Reshaping a minibinder against a Treponema DUF5071 protein

The target is a DUF5071 domain-containing protein from Treponema sp., and the sequence used here may be just one domain of it. Its binding site combines tryptophan-bearing loops with neighbouring helices, so oily surfaces sit beside polar and acidic groups.

Target sequence: MARKIMPYEEYISKLSWHRTESEQKEAIRFLTQAPDWDFSNCIRKSSKDIWENLVAVIKKRSYEEKVQLAGELLYLLMDLNWPGALQALGILKGIRKEDILPPLESALKSACLEKDGNWLSYLYELVVHFELSDSDFKEITLGKIIALKDW

Starting minibinder, 80 residues: GGRHKARSLVAQLRELAKDPNYDKAEFAGLLAELERVVGRMTSLADLEDMIAITEEYPPNPGNKASLPVLRKRVAELRAQ

Every structure and outcome here is a computer prediction, not a laboratory measurement.

The starting binder meets the target with helix 1, helix 3 and the loop that follows helix 3. Each round alters the current lead, meaning the best design so far, and is compared with it.

Round 1. According to the prediction, Ile53Leu makes the binder worse at holding the target. Both side chains reach from helix 3 to the target's Asn81 and Trp82, so the contacts alone do not explain the loss. Isoleucine branches closer to the backbone than leucine, a shape that may fit better here. The starting design stays.

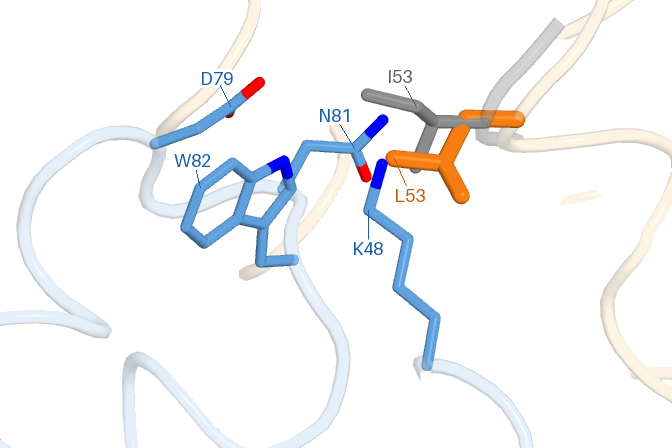
Ile53Leu beside the target's Asn81 and Trp82, with the old side chain gray, the new one orange and target residues blue. In every panel, a dashed line is a polar contact in that particular model; a bond that most other predictions lack is treated as absent in the text.

Round 2. Arg14Glu modifies helix 1, and predicted affinity falls steeply. The binder's arginine hydrogen-bonds to both the backbone and side chain of the target's Asn81, whereas the variant cannot be placed reliably. Glutamate's side chain cannot donate such bonds, a likely cause. Arg14 is kept.

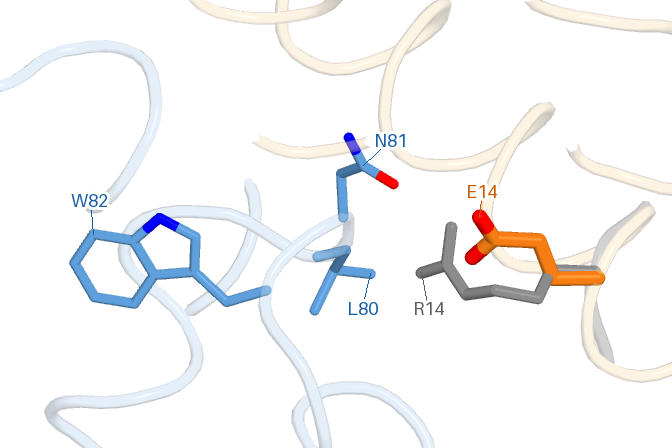
Arg14Glu laid onto the earlier design's pose, near the target's Leu80, Asn81 and Trp82.

Round 3. The Glu56Met variant is assessed next, and its computed binding is far weaker than the current lead's. The binder's Glu56, in helix 3, only grazes the target's Trp17 and Lys48, yet with methionine no dependable binding arrangement emerges. Such light contacts do not explain so large a loss. Glutamate stays.

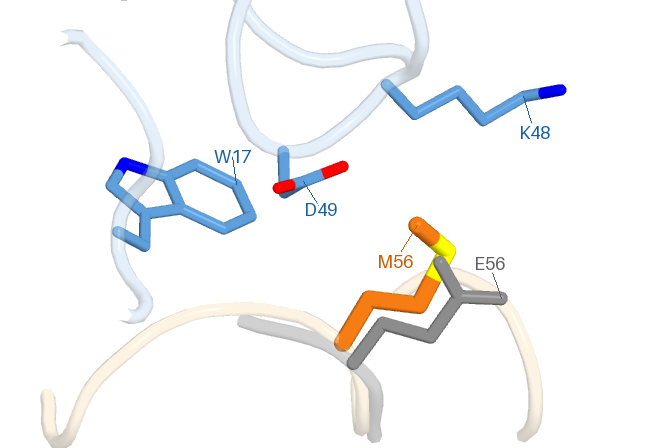
Glu56Met with the target's Trp17, Lys48 and Asp49.

Round 4. With Lys18His, the binder is expected to bind much less readily. Its Lys18, in helix 1, forms a salt bridge with the target's Glu52, while the variant's position is uncertain. Histidine is shorter and mostly neutral, so it probably cannot replace that charge pair. Lysine is retained.

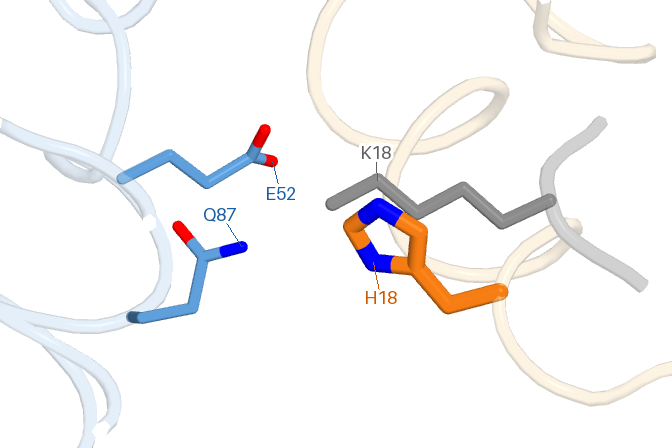
Lys18His near the target's Glu52 and Gln87.

Round 5. The Arg7Phe variant's predicted affinity sinks far below the current lead's. Like arginine, phenylalanine at this helix 1 position rests against the target's Asp79 and Asn81, but it loses the salt bridge to Asp79. The binder's Arg3 also loses its bridge to the target's Asp150, and binder Ile53 leaves target Trp82. Bulk seems a poor replacement for charge, and Arg7 stays.

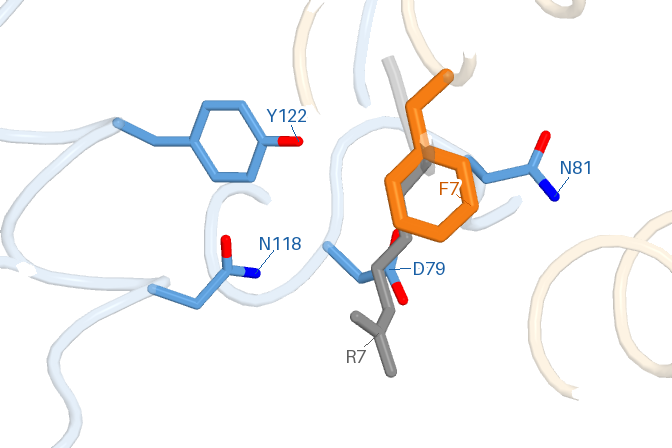
Arg7Phe among the target's Asp79, Asn81, Asn118 and Tyr122.

Round 6. Val10Tyr is predicted to leave the binder much worse at holding the target. The compact valine in helix 1 sits against the target's Asn81. Tyrosine may be too large for that space, though the variant yields no trustworthy complex in which to check. It is dropped.

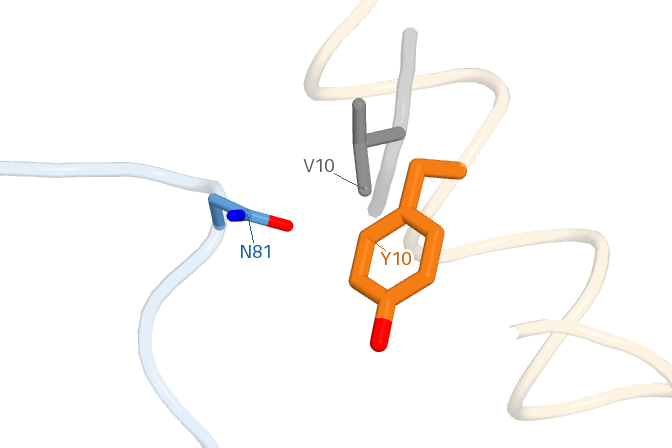
Val10Tyr beside the target's Asn81.

Round 7. The binder takes on Glu56Tyr/Tyr57Phe, and its modelled affinity drops sharply. Its Glu56 makes only glancing contact, but its loop residue Tyr57 lies against the target's Trp17 and Pro83 and hydrogen-bonds to the Asn81 backbone. The variant has no convincing placement. Losing the tyrosine hydroxyl may matter, but either substitution could be responsible, and neither is kept.

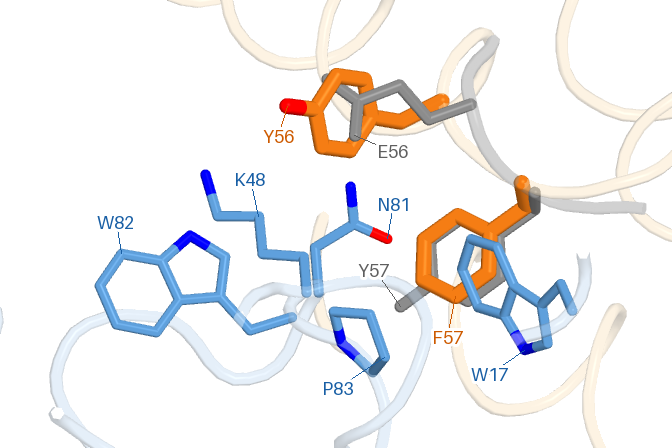
Glu56Tyr/Tyr57Phe with the target's Trp17, Lys48, Asn81 and Pro83.

Round 8. For His4Leu/Arg7Glu, predicted binding is far weaker than the current lead's. The binder's His4, in helix 1, touches the target's Trp151 and has a backbone hydrogen bond with Tyr122. The variant's geometry is unresolved, but glutamate at position 7 would turn attraction to the target's Asp79 into repulsion. The two effects cannot be separated, and both substitutions are discarded.

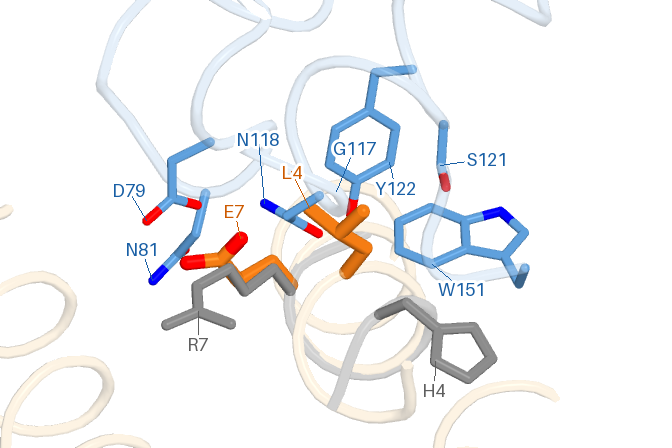
His4Leu/Arg7Glu overlaid on the earlier pose, with the target's Asp79, Tyr122 and Trp151.

Round 9. Carrying Tyr57Glu, the binder is predicted to bind far less readily. It no longer settles into a clear position, plausibly because glutamate offers the target's Trp17 and Pro83 a charge where they had an aromatic face. Tyrosine stays.

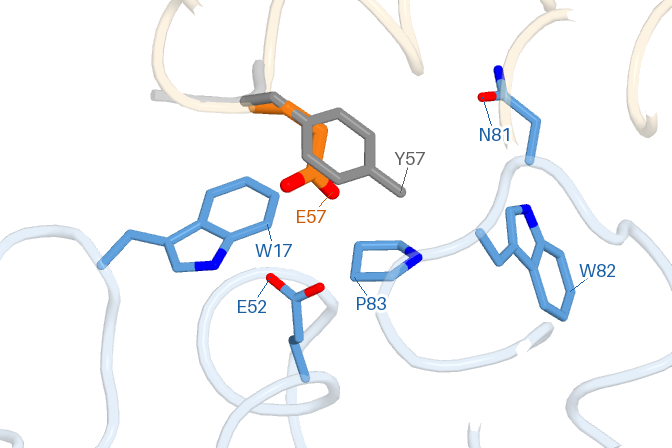
Tyr57Glu laid onto the earlier pose, near the target's Trp17, Asn81 and Pro83.

Round 10. The Ser8Pro variant's computed affinity rises far above the current lead's. Serine, in helix 1, only brushes the target's Leu80 and Tyr122, while proline nestles against Leu80. Meanwhile, binder Arg7 loses packing against target Asp79, though their salt bridge remains, and binder Ile53 loses contact with target Asn81. Proline often strains a helix, but the new nonpolar contact may outweigh these costs. This variant becomes the current lead.

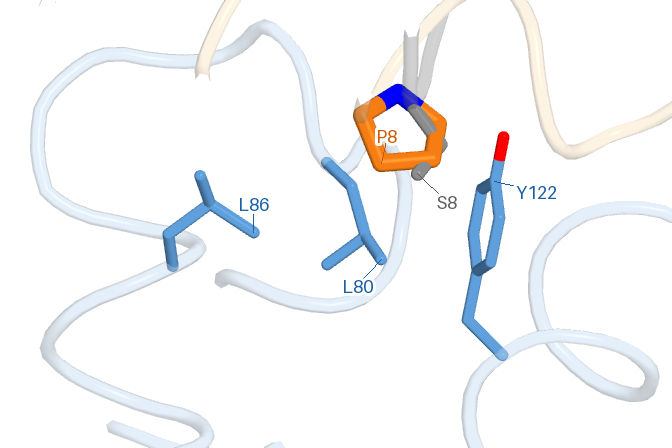
Ser8Pro with the target's Leu80, Leu86 and Tyr122.

Round 11. According to the prediction, Glu15Arg/Tyr57Lys greatly loosens the binder's hold. Its Glu15, in helix 1, hydrogen-bonds to the target's Gln87 and sits near the like-charged Glu52. Arginine could ease that repulsion, but lysine simultaneously removes the ring at position 57. With no reliable complex, neither substitution can be singled out, and the lead is unchanged.

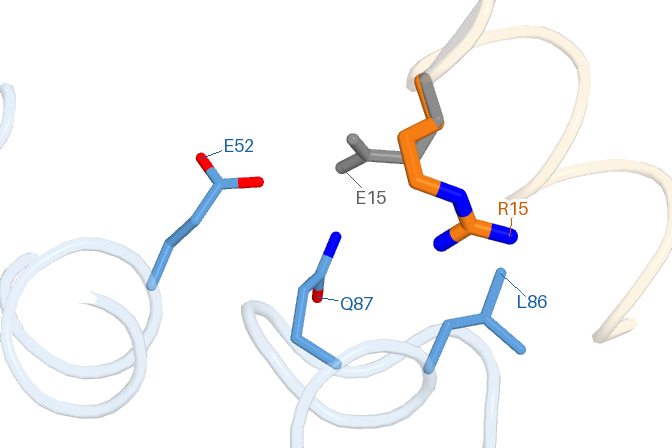
Glu15Arg overlaid on the earlier pose, beside the target's Glu52, Leu86 and Gln87.

Round 12. Arg7Glu/Pro58Met alters helix 1 and the loop, and expected affinity falls heavily. In the lead, Arg7 pairs with the target's Asp79 and touches Asn81, while the binder's Pro58 leans on the target's Trp17. The variant's contacts are uncertain. Charge reversal, loss of the rigid proline, or both may be to blame, and neither is carried forward.

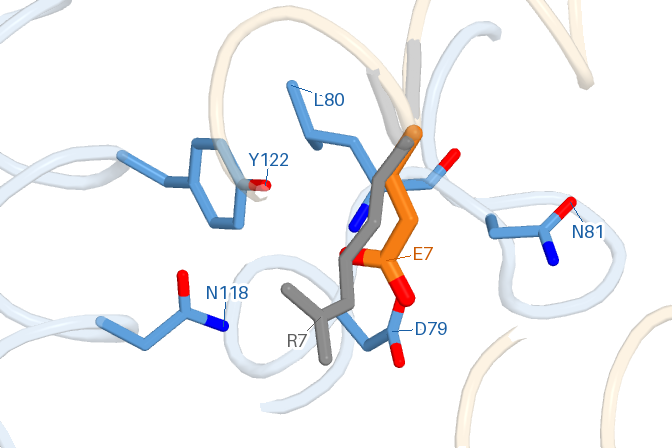
Arg7Glu laid onto the earlier pose, near the target's Asp79, Leu80 and Asn81.

Round 13. Ile53Val is assessed here, and its modelled binding is stronger than the current lead's. The lead's isoleucine contacts only the target's Trp82, whereas valine meets both Trp82 and Asn81. Valine keeps the branch near the backbone that leucine lacks, and its smaller size may let helix 3 sit more snugly. It joins Pro8 in the lead.

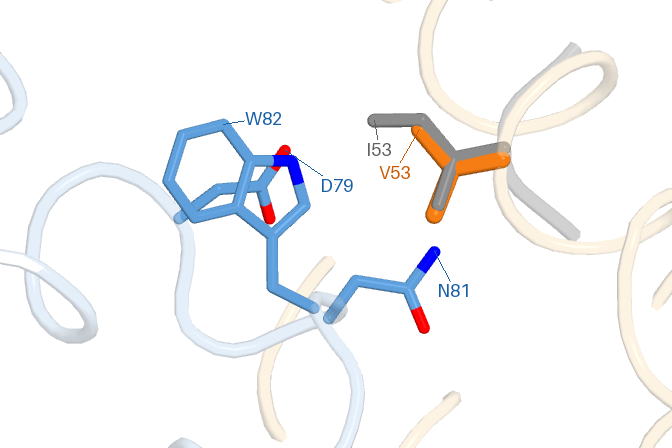
Ile53Val with the target's Asp79, Asn81 and Trp82.

Round 14. With Glu15Gln, the binder is predicted to bind about as before. Glutamine keeps the hydrogen bond to the target's Gln87 and removes the like charge near Glu52. Binder Lys5 gains contact with target Trp151, but binder His4 loses its backbone hydrogen bond with target Tyr122. These changes may cancel, and the lead keeps Glu15.

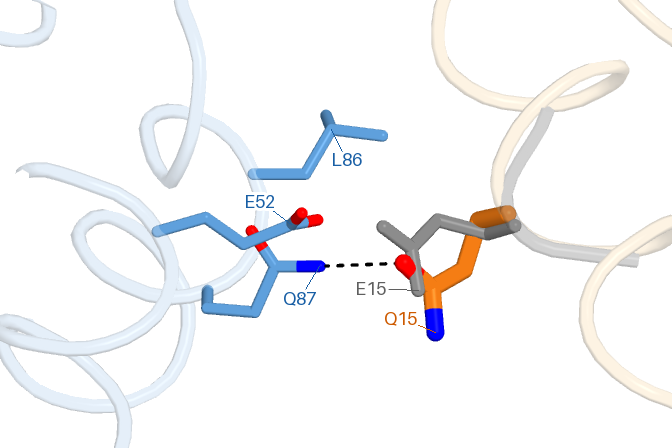
Glu15Gln beside the target's Glu52, Leu86 and Gln87.

Round 15. The Tyr57His variant's predicted affinity sinks below the current lead's. Histidine still lies against the target's Trp17 and Pro83 but lacks the hydrogen bond to the Asn81 backbone. A smaller ring apparently does only part of the job, so tyrosine stays.

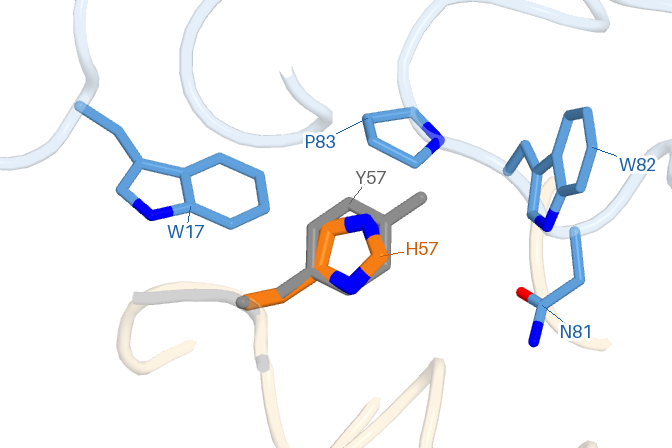
Tyr57His among the target's Trp17, Asn81, Trp82 and Pro83.

Round 16. Arg14Asp/Tyr57Lys makes the binder far worse at holding the target in the prediction. The short aspartate scarcely reaches the target's Asn81, losing arginine's hydrogen bonds. Lysine touches the target's Trp17 and bonds to Asn81's backbone and side chain, but gives up Pro83. Both losses may contribute, and the pair is dropped.

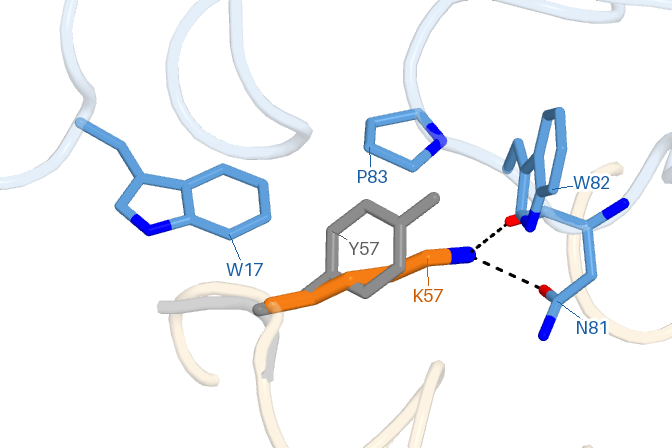
Tyr57Lys with the target's Trp17, Asn81, Trp82 and Pro83.

Round 17. Pro8Lys/Glu15Gln modifies helix 1, and computed affinity rises. Lysine gives up the contact that the lead's proline has with the target's Tyr122, but still rests on Leu80 and adds a salt bridge to Glu125. The binder's Gln15 sheds both the repulsion from the target's Glu52 and the bond to Gln87, merely skimming Leu86. Binder Arg3 gains a backbone hydrogen bond with target Asp150, and binder His4 settles against target Ser121 and Tyr122. Since Glu15Gln alone makes little difference, lysine probably drives the gain, perhaps with glutamine's help. Both are kept.

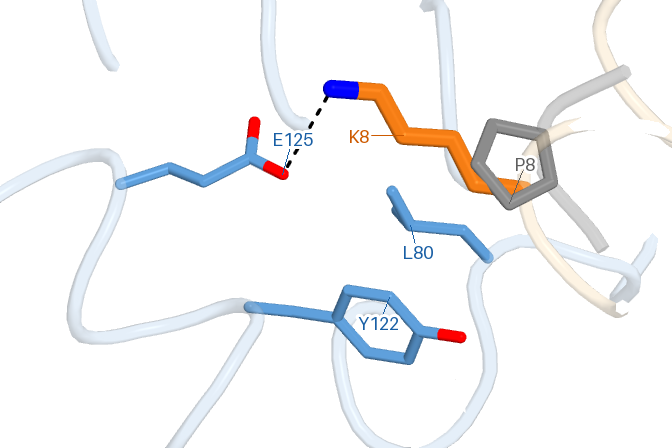
Pro8Lys near the target's Leu80, Tyr122 and Glu125.

The best design overall carries Ser8Lys/Glu15Gln/Ile53Val relative to the start. It is predicted to bind far better, with a confidently modelled interface.

Final sequence: GGRHKARKLVAQLRQLAKDPNYDKAEFAGLLAELERVVGRMTSLADLEDMIAVTEEYPPNPGNKASLPVLRKRVAELRAQ

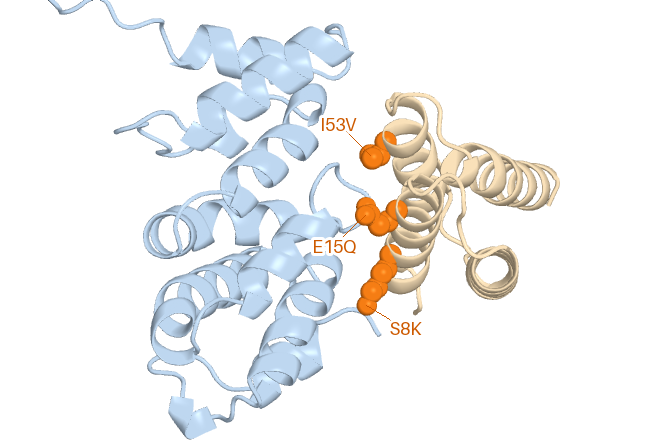
The whole final complex, with the target pale blue, the binder pale orange and side chains that differ from the start as orange spheres.

The predictions favor a binder that surrounds the target's Asp79 to Pro83 loop, especially Asn81. On the binder, that means arginine at 14 to donate hydrogen bonds, tyrosine at 57 for both ring and hydroxyl, and compact valines at 10 and 53. The binder's His4, Thr54 and Pro58 add contacts, though none is tested alone.

They also favor positive side chains facing the target's acids: binder Arg7, Lys8 and Lys18 pair with Asp79, Glu125 and Glu52 respectively, and position 8 appears to benefit from covering the target's Leu80. Binder position 15 accepts glutamate or glutamine, while 56 does best left as glutamate, for unclear reasons. The changes to avoid are removing the positive charge at 7 or 18, placing an acid at 14 or 57, adding a large ring at 10 and using leucine at 53.